The starting design was an antibody Fv modelled against a transglycosylase SLT domain-containing protein from a Rhodospirillaceae bacterium.

Target: MSIDEWVNFLNWLVYGGGALLAIGLWRKQGKKTGGVDVSDSQPFDSIKQQFQADQYAPYSAEATQLFATAAPYAKVSPAWSTQRQLHRLLEKESAGWVGIPNYTYGQGKAGQRHGSDISKPRNRARWVNVHAELKQGIIGAKSTATGLGQLLLGNTKIYYPEKELGIGDAFNEAVGFLSYIKDRYGSPAAALDFHDRQGWY

Starting design: VH: EVQLVESGGGLVQPGGSLRLSCAASGFDIEDNRMHWVRQAPGKGLEWVGWIRVSMGLKDYADSVKGRFTISADTSKNTAYLQMNSLRAEDTAVYYCARQNYVKMYWGQGTLVTVSS VL: DIQMTQSPSSLSASVGDRVTITCRASQDVKFMVAWYQQKPGKAPKLLIYSANYLDSGVPSRFSGSGSGTDFTLTISSLQPEDFATYYCQQDDDNPLTFGQGTKVEIK

Modelled complex:
């Protein structure tokens, strides 16, 4: 194990939360603490409850802990959680606002239902209504992108552990963001390099 | 040199089954998204599905969900399309394609004909 | 799903003409559009990826442009070997979707 891998593992332990997945085995968790696996809804629901903030500010300890806990679910190294390129992408896409609709969501018919400024964080109490219509497949917006990684609706159905039902949930959005970056770009550095060349994500 | 060679096409009756193979060389399919795309005679391209083995991810077009299964054998560097409950509208040339992030490259295709 | 609409469905042009094919996405797909050429009896061949990058070995008379919802493939001086069907394809959202194709015929 490299020094970098040890440093990232220790940071993950210090910042808490994901010990069940990092230790990794049902037997280690035992019946004393319940089991954890990617498909088990009980341990998954407990993890979701740890991440109930409205915002996970880029470069913060809270965002790092979220990503470190999400990394095993996305089948990426916990070392991703401290990479500055990952936090830069988080900053560019959402500034860490959970469930944030795309800035164009209030254009057209969606703006008539939700207000043209629906994507402003001050309106976040109303985002549950945006999420509900996306989950139902009601499209009246220029873009269906939402959340920490600004994943489009179809991408949420691939990368979120709970698919589109995970829209608006910080943990689903973090897993999906990491999974999307891995699948499309391979790494946060590659994704940021591509984004900087094109001005897109 | 990257190559994709499809095989396993042929004539099959409605309700029948057929398994297509896509032998890949010049890259590892485990770290690439592998697609199946079909083209009915005289028609356009229709995406069928994809697999990314390294992440355990798959997706299928609605028209084939529940009937078709994409799989891979990384030791043989080969992707497969298992087609069950075939219908006449499944008649097409079936291409496999490799997607290396943003670029998609195609094999030459194999013809599947579903006819009484 | 994101609908990709190509225009025109077919066209006839003379050798040397400038040819333009357009593709409109039903939703913002950023620059995640590819263009393919397909000749009769052959597999599709990648021409353009990421809206405006030429694939290796593709003649410089081909170019792509656009972002968001509106994309264009241009052939600056049509050659006899450019007689083919052209497809656009988005890969921003799952599932991947193709335009219906544009058949280019030489007069």
């Amino acid at each position: 194990m490299s020094i970098d891998e040890w440093v990232n593992f220790l940071n993950w332990l210090v910042y808490g939360g994901g010990a069940l997945l990092a230790i990794g085995l049902w037997r280690k968790q035992g019946k004393k603490t319940g089991g954890v696996d990617v498909s088990d809804s009980q341990p998954f629901d407990s993890i979701k409850q740890q991440f109930q903030a409205d915002q996970y500010a880029p470069y913060s300890a809270e965002a790092t802990q979220l990503f470190a806990t999400a990394a095993p679910y996305a089948k990426v190294s916990p070392a991703w959680s401290t990479q500055r390129q990952l936090h830069r992408l988080l900053e560019k896409e959402s500034a860490g606002w959970v469930g944030i609709p795309n800035y164009t969501y209030g254009q057209g018919k969606a703006g008539q239902r939700h207000g043209s400024d629906i994507s402003k964080p001050r309106n976040r109490a109303r985002w549950v209504n945006v999420h509900a219509e996306l989950k139902q497949g009601i499209i009246g917006a220029k873009s269906t992108a939402t959340g920490l990684g600004q994943l489009l609706l179809g991408n949420t159905k691939i990368y979120y552990p709970e698919k589109e039902l995970g829209i608006g949930d910080a943990f689903n959005e973090a897993v999906g963001f990491l999974s999307y970056i891995k699948d499309r770009y391979g790494s946060p550095a590659a994704a940021l390099d591509f984004h900087d060349r094109q001005g897109w994500y | 040199e990257v190559q994709l060679v499809e095989s396993g096409g042929g004539l099959v009756q409605p309700g029948g089954s057929l398994r297509l193979s896509c032998a890949a060389s010049g890259f590892d399919i485990e770290d690439n998204r592998m697609h199946w795309v079909r083209q009915a005679p005289g028609k356009g391209l229709e995406w069928v599905g994809w697999i990314r083995v390294s992440m355990g991810l798959k997706d299928y077009a609605d028209s084939v969900k529940g009937r078709f299964t994409i799989s891979a054998d990384t030791s043989k560097n080969t992707a497969y399309l298992q087609m069950n409950s075939l219908r006449a509208e499944d008649t097409a040339v079936y291409y496999c394609a490799r997607q290396n992030y943003v670029k998609m490259y195609w094999g030459q295709g194999t013809l599947v004909t579903v006819s009484s | 799903d994101i609908q990709m609409t190509q225009s025109p469905s077919s066209l006839s042009a003379s050798v040397g003409d400038r040819v333009t094919i357009t593709c409109r996405a039903s939703q913002d797909v950023k620059f995640m559009v590819a263009w393919y050429q397909q000749k009769p009896g052959k597999a599709p061949k990648l021409l353009i990826y990421s809206a405006n990058y030429l694939d290796s070995g593709v003649p410089s008379r081909f170019s792509g442009s656009g972002s968001g919802t509106d994309f264009t493939l241009t052939i600056s001086s049509l050659q006899p070997e450019d007689f083919a069907t052209y497809y656009c394809q988005q890969d921003d959202d799952n599932p991947l979707t193709f335009g219906q194709g544009t058949k280019v015929e030489i007069k």

Residues marked heavy or light belong to the antibody and all others to the target, with sequential numbering along each chain. The heavy chain set two arginines against Asp183 and packed on Ile158 and Tyr159. Light CDR-L3 held Arg184 and the stretch from Leu152 to Asn155, while CDR-L1 lay over Phe194, Gln198 and Trp200. All structures and effects of substitutions were computed, not measured.

In round 1, the heavy p.Tyr101Phe variant was predicted to bind the target far worse. Heavy Tyr101, in CDR-H3, had packed against Arg184, Tyr185 and Gly186, and the variant could not be placed with confidence. The deleted hydroxyl had shown no hydrogen bond to the target, so the contacts did not explain the loss.

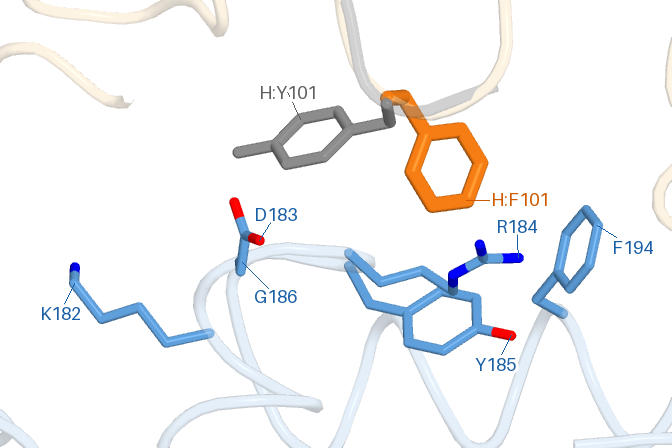
Heavy p.Tyr101Phe overlaid on the earlier pose near Arg184, Tyr185 and Gly186, with the old side chain gray, the new one orange and target residues blue. Dashes in these pictures mark polar contacts in a single prediction; the text follows the consensus of the predictions, so the two can differ.

Compared with the working design, the binder carrying light p.Asn94Asp in round 2 showed a large loss of predicted affinity. Light Asn94, in CDR-L3, had hydrogen-bonded to Asn155 through both backbone and side chain, and packed on Ile158. No reliable pose remained. Aspartate has the same shape but trades a hydrogen-bond donor for a charge, which may have suited neither neighbour.

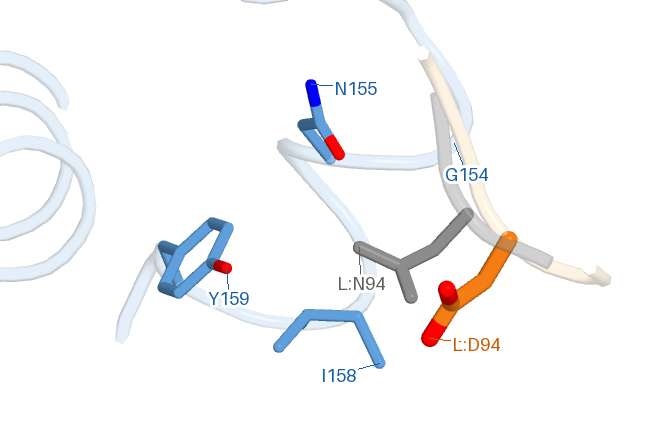
Light p.Asn94Asp superimposed on the earlier pose beside Asn155 and Ile158.

With heavy p.Arg52Ser + p.Gly56Ser + p.Tyr101Leu, the round 3 binder was expected to bind much less tightly. Its position on the target became uncertain. Serine could not reproduce the salt bridge from heavy Arg52 in CDR-H2 to Asp183, and leucine replaced the ring lying on Arg184 to Gly186. Heavy Gly56 had made no consistent contact. The three effects could not be separated.

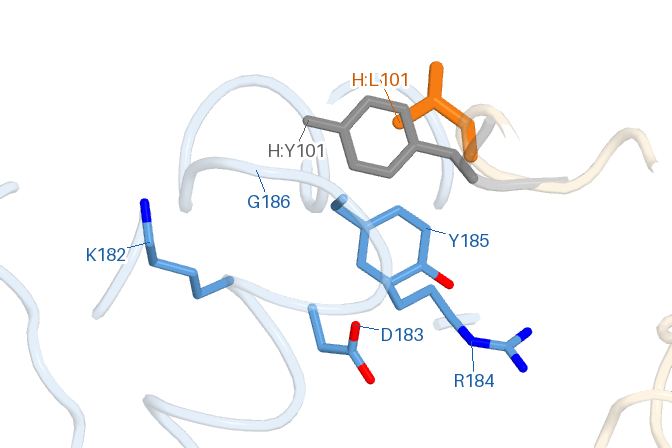
Heavy p.Tyr101Leu laid onto the earlier pose near Arg184, Tyr185 and Gly186.

Once light p.Ser50Phe was introduced in round 4, the Fv became a far weaker binder in the prediction. Light Ser50, in CDR-L2, had only grazed Phe194. A phenyl ring might in principle stack there, but no dependable pose emerged, suggesting too little room for one.

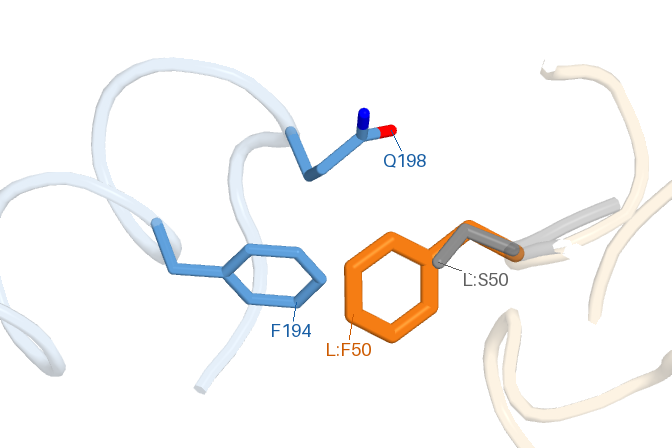
Light p.Ser50Phe overlaid on the earlier pose beside Phe194 and Gln198.

When heavy p.Arg52Phe entered the working design in round 5, predicted binding was greatly weakened. The phenylalanine still packed on Asp183, as heavy Arg52 had, but the salt bridge was gone. Covering a carboxylate with a nonpolar ring is generally costly, and this position apparently needed arginine's charged, hydrogen-bonding tip.

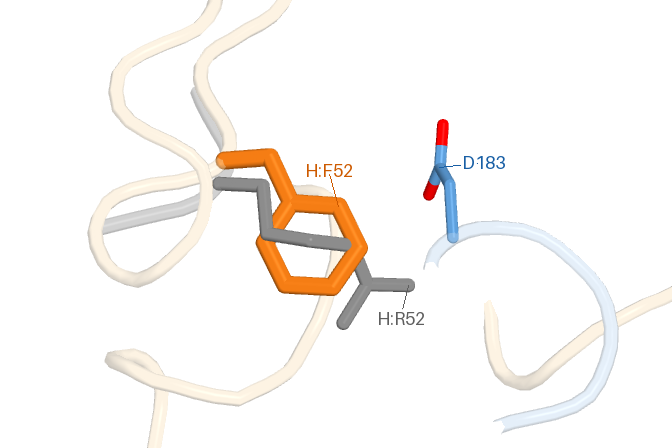
Heavy p.Arg52Phe next to Asp183.

Round 6 assessed light p.Tyr53Gln + p.Asp93Thr + p.Asn94Tyr, whose computed binding was much weaker than the working design's. Light Tyr53 had packed on Gln198 and hydrogen-bonded to it. Light Asp93 had rested on Leu152 and Gly154 and bonded to the backbone of Gly154 and Asn155, next to light Asn94. The new pose was unreliable, perhaps because branched and bulky side chains had replaced two close-fitting polar ones in CDR-L3.

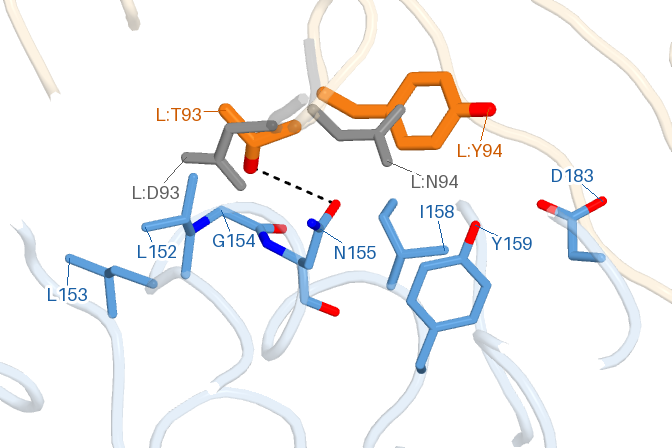
Light p.Asp93Thr + p.Asn94Tyr with Leu152, Gly154, Asn155 and Ile158.

The round 7 variant, heavy p.Val102Tyr + light p.Lys30Val + light p.Asn94Tyr, was predicted to bind far worse. Heavy Val102 had packed on Phe194, and light Lys30 along Trp200. The substitutions enlarged the first, shortened and neutralised the second, and again removed the amide facing Asn155. No convincing complex formed, and any of them could have been responsible.

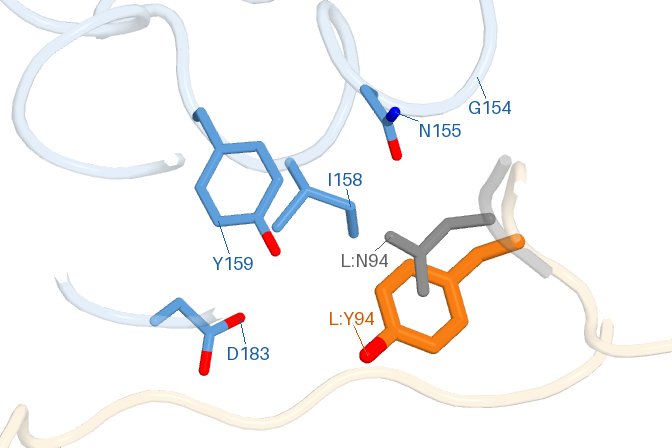
Light p.Asn94Tyr placed on the earlier pose by Asn155 and Ile158.

Relative to the working design, heavy p.Arg52Lys + heavy p.Asp59Ser + light p.Phe31Trp brought a steep fall in predicted affinity in round 8. The original residues had contacted Asp183, Ile158 and the Phe194, Gln198 and Trp200 patch, respectively. Lysine kept the charge with less reach, serine offered less surface, and tryptophan demanded more space. Without a trustworthy pose, none could be singled out.

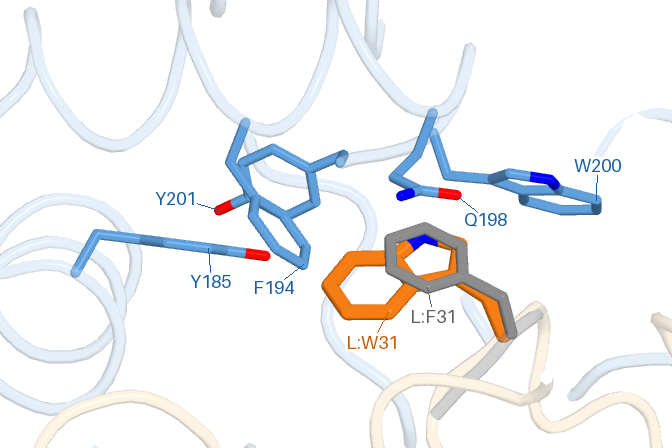
Light p.Phe31Trp superimposed on the earlier pose among Phe194, Gln198 and Trp200.

With heavy p.Leu57Gly in round 9, the modelled binder appeared to hold the target much less tightly. Heavy Leu57, in CDR-H2, had covered Ile158 and Tyr159, and the variant found no well-defined placement. Glycine removes that hydrophobic cover and loosens the backbone, either of which could have mattered.

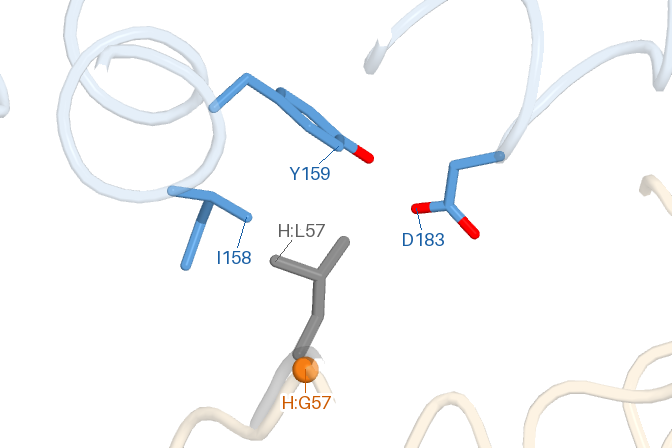
Heavy p.Leu57Gly overlaid on the earlier pose near Ile158 and Tyr159.

Light p.Asp91Thr, in round 10, made the Fv a far weaker predicted binder. Light Asp91, in CDR-L3, had engaged Arg184 through a salt bridge and a hydrogen bond from its own backbone. Neutral threonine cannot form the ion pair, which plausibly explains why no firm pose was found.

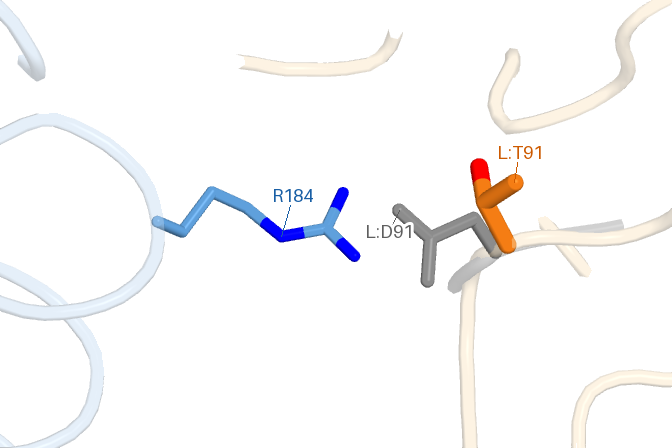
Light p.Asp91Thr laid onto the earlier pose beside Arg184.

When light p.Met32Ala + p.Asp91Thr + p.Asp92Tyr was introduced in round 11, computed binding was sharply weakened. Light Met32 had packed on Arg184, while light Asp92 had packed on Leu152 and bonded through its backbone to Asn155. The binding mode was unresolved. Since light p.Asp91Thr had caused a large loss alone, this said little about the other two substitutions.

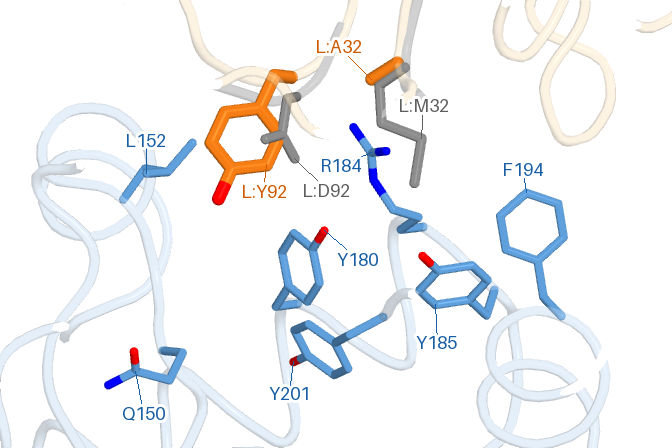
Light p.Met32Ala + p.Asp92Tyr placed on the earlier pose near Leu152 and Arg184.

Round 12 examined heavy p.Arg33Phe + light p.Met32Gln + light p.Asn94Tyr, and its predicted binding fell far below the working design's. Heavy Arg33, in CDR-H1, had formed a salt bridge with Asp183 and a hydrogen bond with Tyr159, neither possible for a phenyl ring. The side chains facing Arg184 and Asn155 changed too, and the pose was indeterminate, so the cause stayed open. The starting design remained the working design.

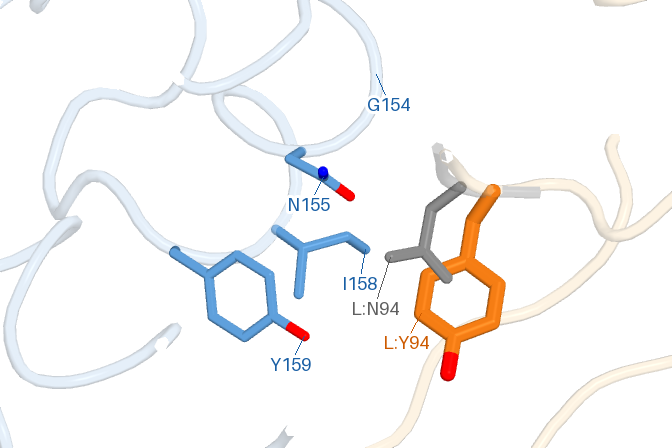
Light p.Asn94Tyr overlaid on the earlier pose near Gly154, Asn155 and Ile158.

In round 13, the light p.Asp92Arg variant was predicted to bind better. Light Arg92 kept the packing on Leu152 and the backbone hydrogen bond to Asn155, so the differences lay elsewhere. Light Lys30 gained a salt bridge with Glu93, and the backbones of heavy Tyr101 and light Ser50 gained hydrogen bonds to Arg184 and Gln198, respectively. Light Tyr53 lost its bond to Gln198. Reversing one charge in a run of three aspartates may have let the loops settle differently. This became the working design.

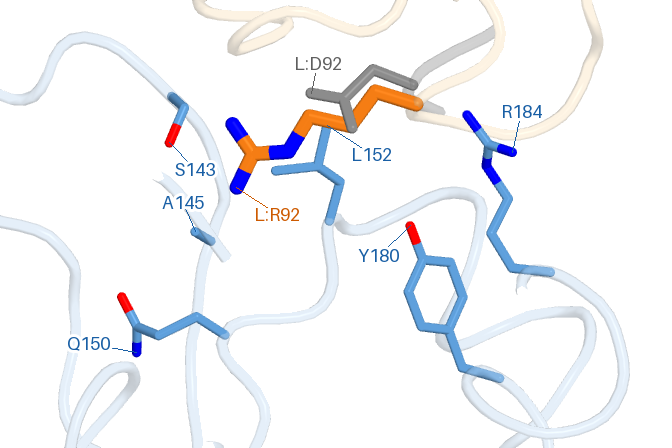
Light p.Asp92Arg with Gln150, Leu152 and Arg184.

Against that working design, the round 14 binder carrying heavy p.Arg33Lys + heavy p.Val102Leu + light p.Lys30Arg showed a gain in predicted affinity. Heavy Lys33 kept the Asp183 salt bridge but dropped the hydrogen bond to Tyr159. Heavy Leu102 reached Arg184 and Tyr185 as well as Phe194, and light Arg30 retained both the Glu93 salt bridge and the Trp200 packing. Elsewhere, heavy Leu57 left Ile158, light Ser67 left Trp200, and heavy Tyr101 lost its backbone bond to Arg184. Broader packing with both charges preserved may have outweighed these losses, though no substitution was isolated. All three were carried forward.

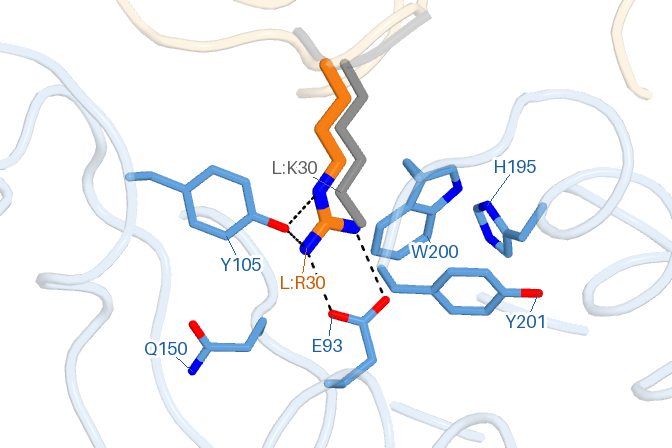
Light p.Lys30Arg near Glu93 and Trp200.

With light p.Met32Leu in round 15, the binder was predicted to bind about as tightly as before. Leucine kept methionine's packing on Arg184 and added Phe194, while light Asp91 also came to pack on Arg184. Either medium-sized nonpolar side chain seemed adequate, and the extra contact brought no clear benefit. The working design kept light Met32.

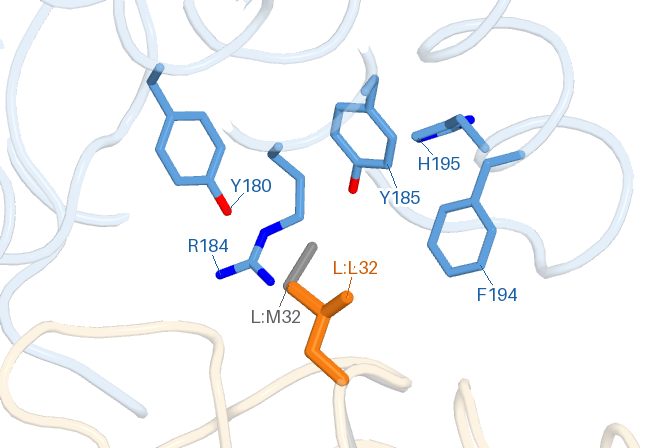
Light p.Met32Leu beside Arg184 and Phe194.

Once heavy p.Ser54Asp + heavy p.Tyr101Gly + light p.Phe31Tyr was introduced in round 16, the Fv became a tighter predicted binder. Light Tyr31 preserved the ring's packing on Phe194, His195, Gln198 and Trp200 and added hydrogen bonds to Tyr185 and His195, as its new hydroxyl would allow. Heavy Asp54 only brushed Lys75, as serine had, and now Lys182 too. Heavy Gly101 gave up the tyrosine's packing and scarcely reached Arg184. Light Ser67 regained Trp200, light Gln27 lost Ser143, and heavy Arg52 came close to the like-charged Lys182.

The new hydrogen bonds offered a plausible explanation, but credit could not be divided. Nor did the contacts explain why glycine was tolerated at heavy 101 in this background when phenylalanine had been so costly in the original one. All three substitutions were kept.

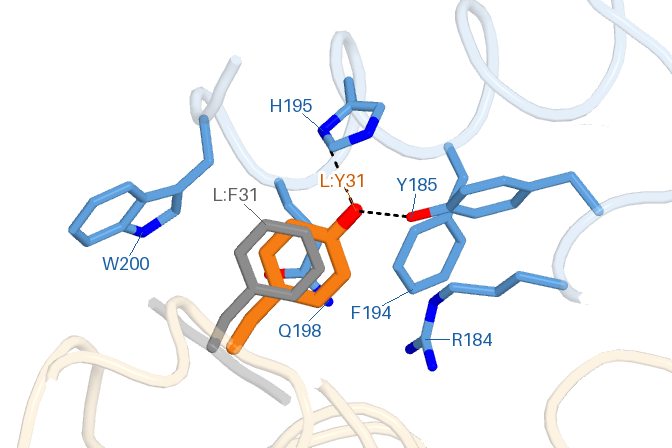
Light p.Phe31Tyr among Tyr185, Phe194, His195, Gln198 and Trp200.

The round 16 design was the best overall, with a confidently modelled interface and far stronger predicted binding than the start. It carried heavy p.Arg33Lys + p.Ser54Asp + p.Tyr101Gly + p.Val102Leu and light p.Lys30Arg + p.Phe31Tyr + p.Asp92Arg.

Final design: VH: EVQLVESGGGLVQPGGSLRLSCAASGFDIEDNKMHWVRQAPGKGLEWVGWIRVDMGLKDYADSVKGRFTISADTSKNTAYLQMNSLRAEDTAVYYCARQNGLKMYWGQGTLVTVSS VL: DIQMTQSPSSLSASVGDRVTITCRASQDVRYMVAWYQQKPGKAPKLLIYSANYLDSGVPSRFSGSGSGTDFTLTISSLQPEDFATYYCQQDRDNPLTFGQGTKVEIK

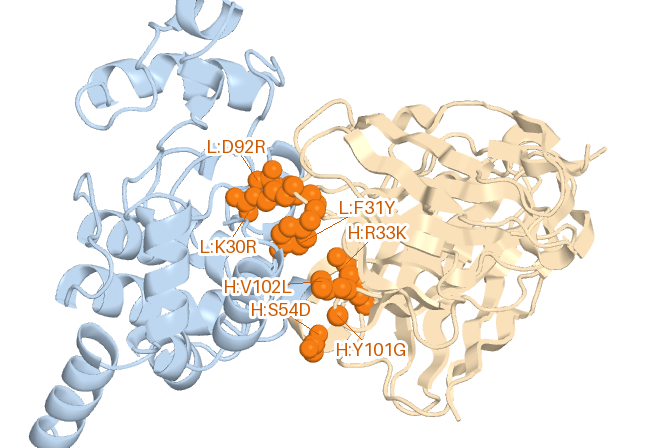
The whole final complex, with the target pale blue, the binder pale orange and side chains that differ from the start as orange spheres.

Overall, the predictions favored complementary charges at Asp183 and Arg184: arginine at heavy 52 and a basic residue at heavy 33 for the former, and aspartate at light 91 for the latter. Around Asn155, Ile158 and Tyr159, they favored light Asp93, the neutral amide of light Asn94 and the hydrophobic cover of heavy Leu57, with arginine preferred to aspartate at light 92. On the aromatic patch of Tyr185, Phe194 and Trp200, the favored combination was leucine at heavy 102, tyrosine at light 31, methionine or leucine at light 32, and a long basic side chain at light 30 reaching Glu93.

The changes to avoid were removing the charge at heavy 52 or light 91, stripping the side chain from heavy 57, and putting a bulky ring at light 50 or an acid at light 94. Tyrosine at light 94 appeared only in combinations, all predicted to bind far worse. Heavy 101 remained unresolved and is best reassessed in each new background.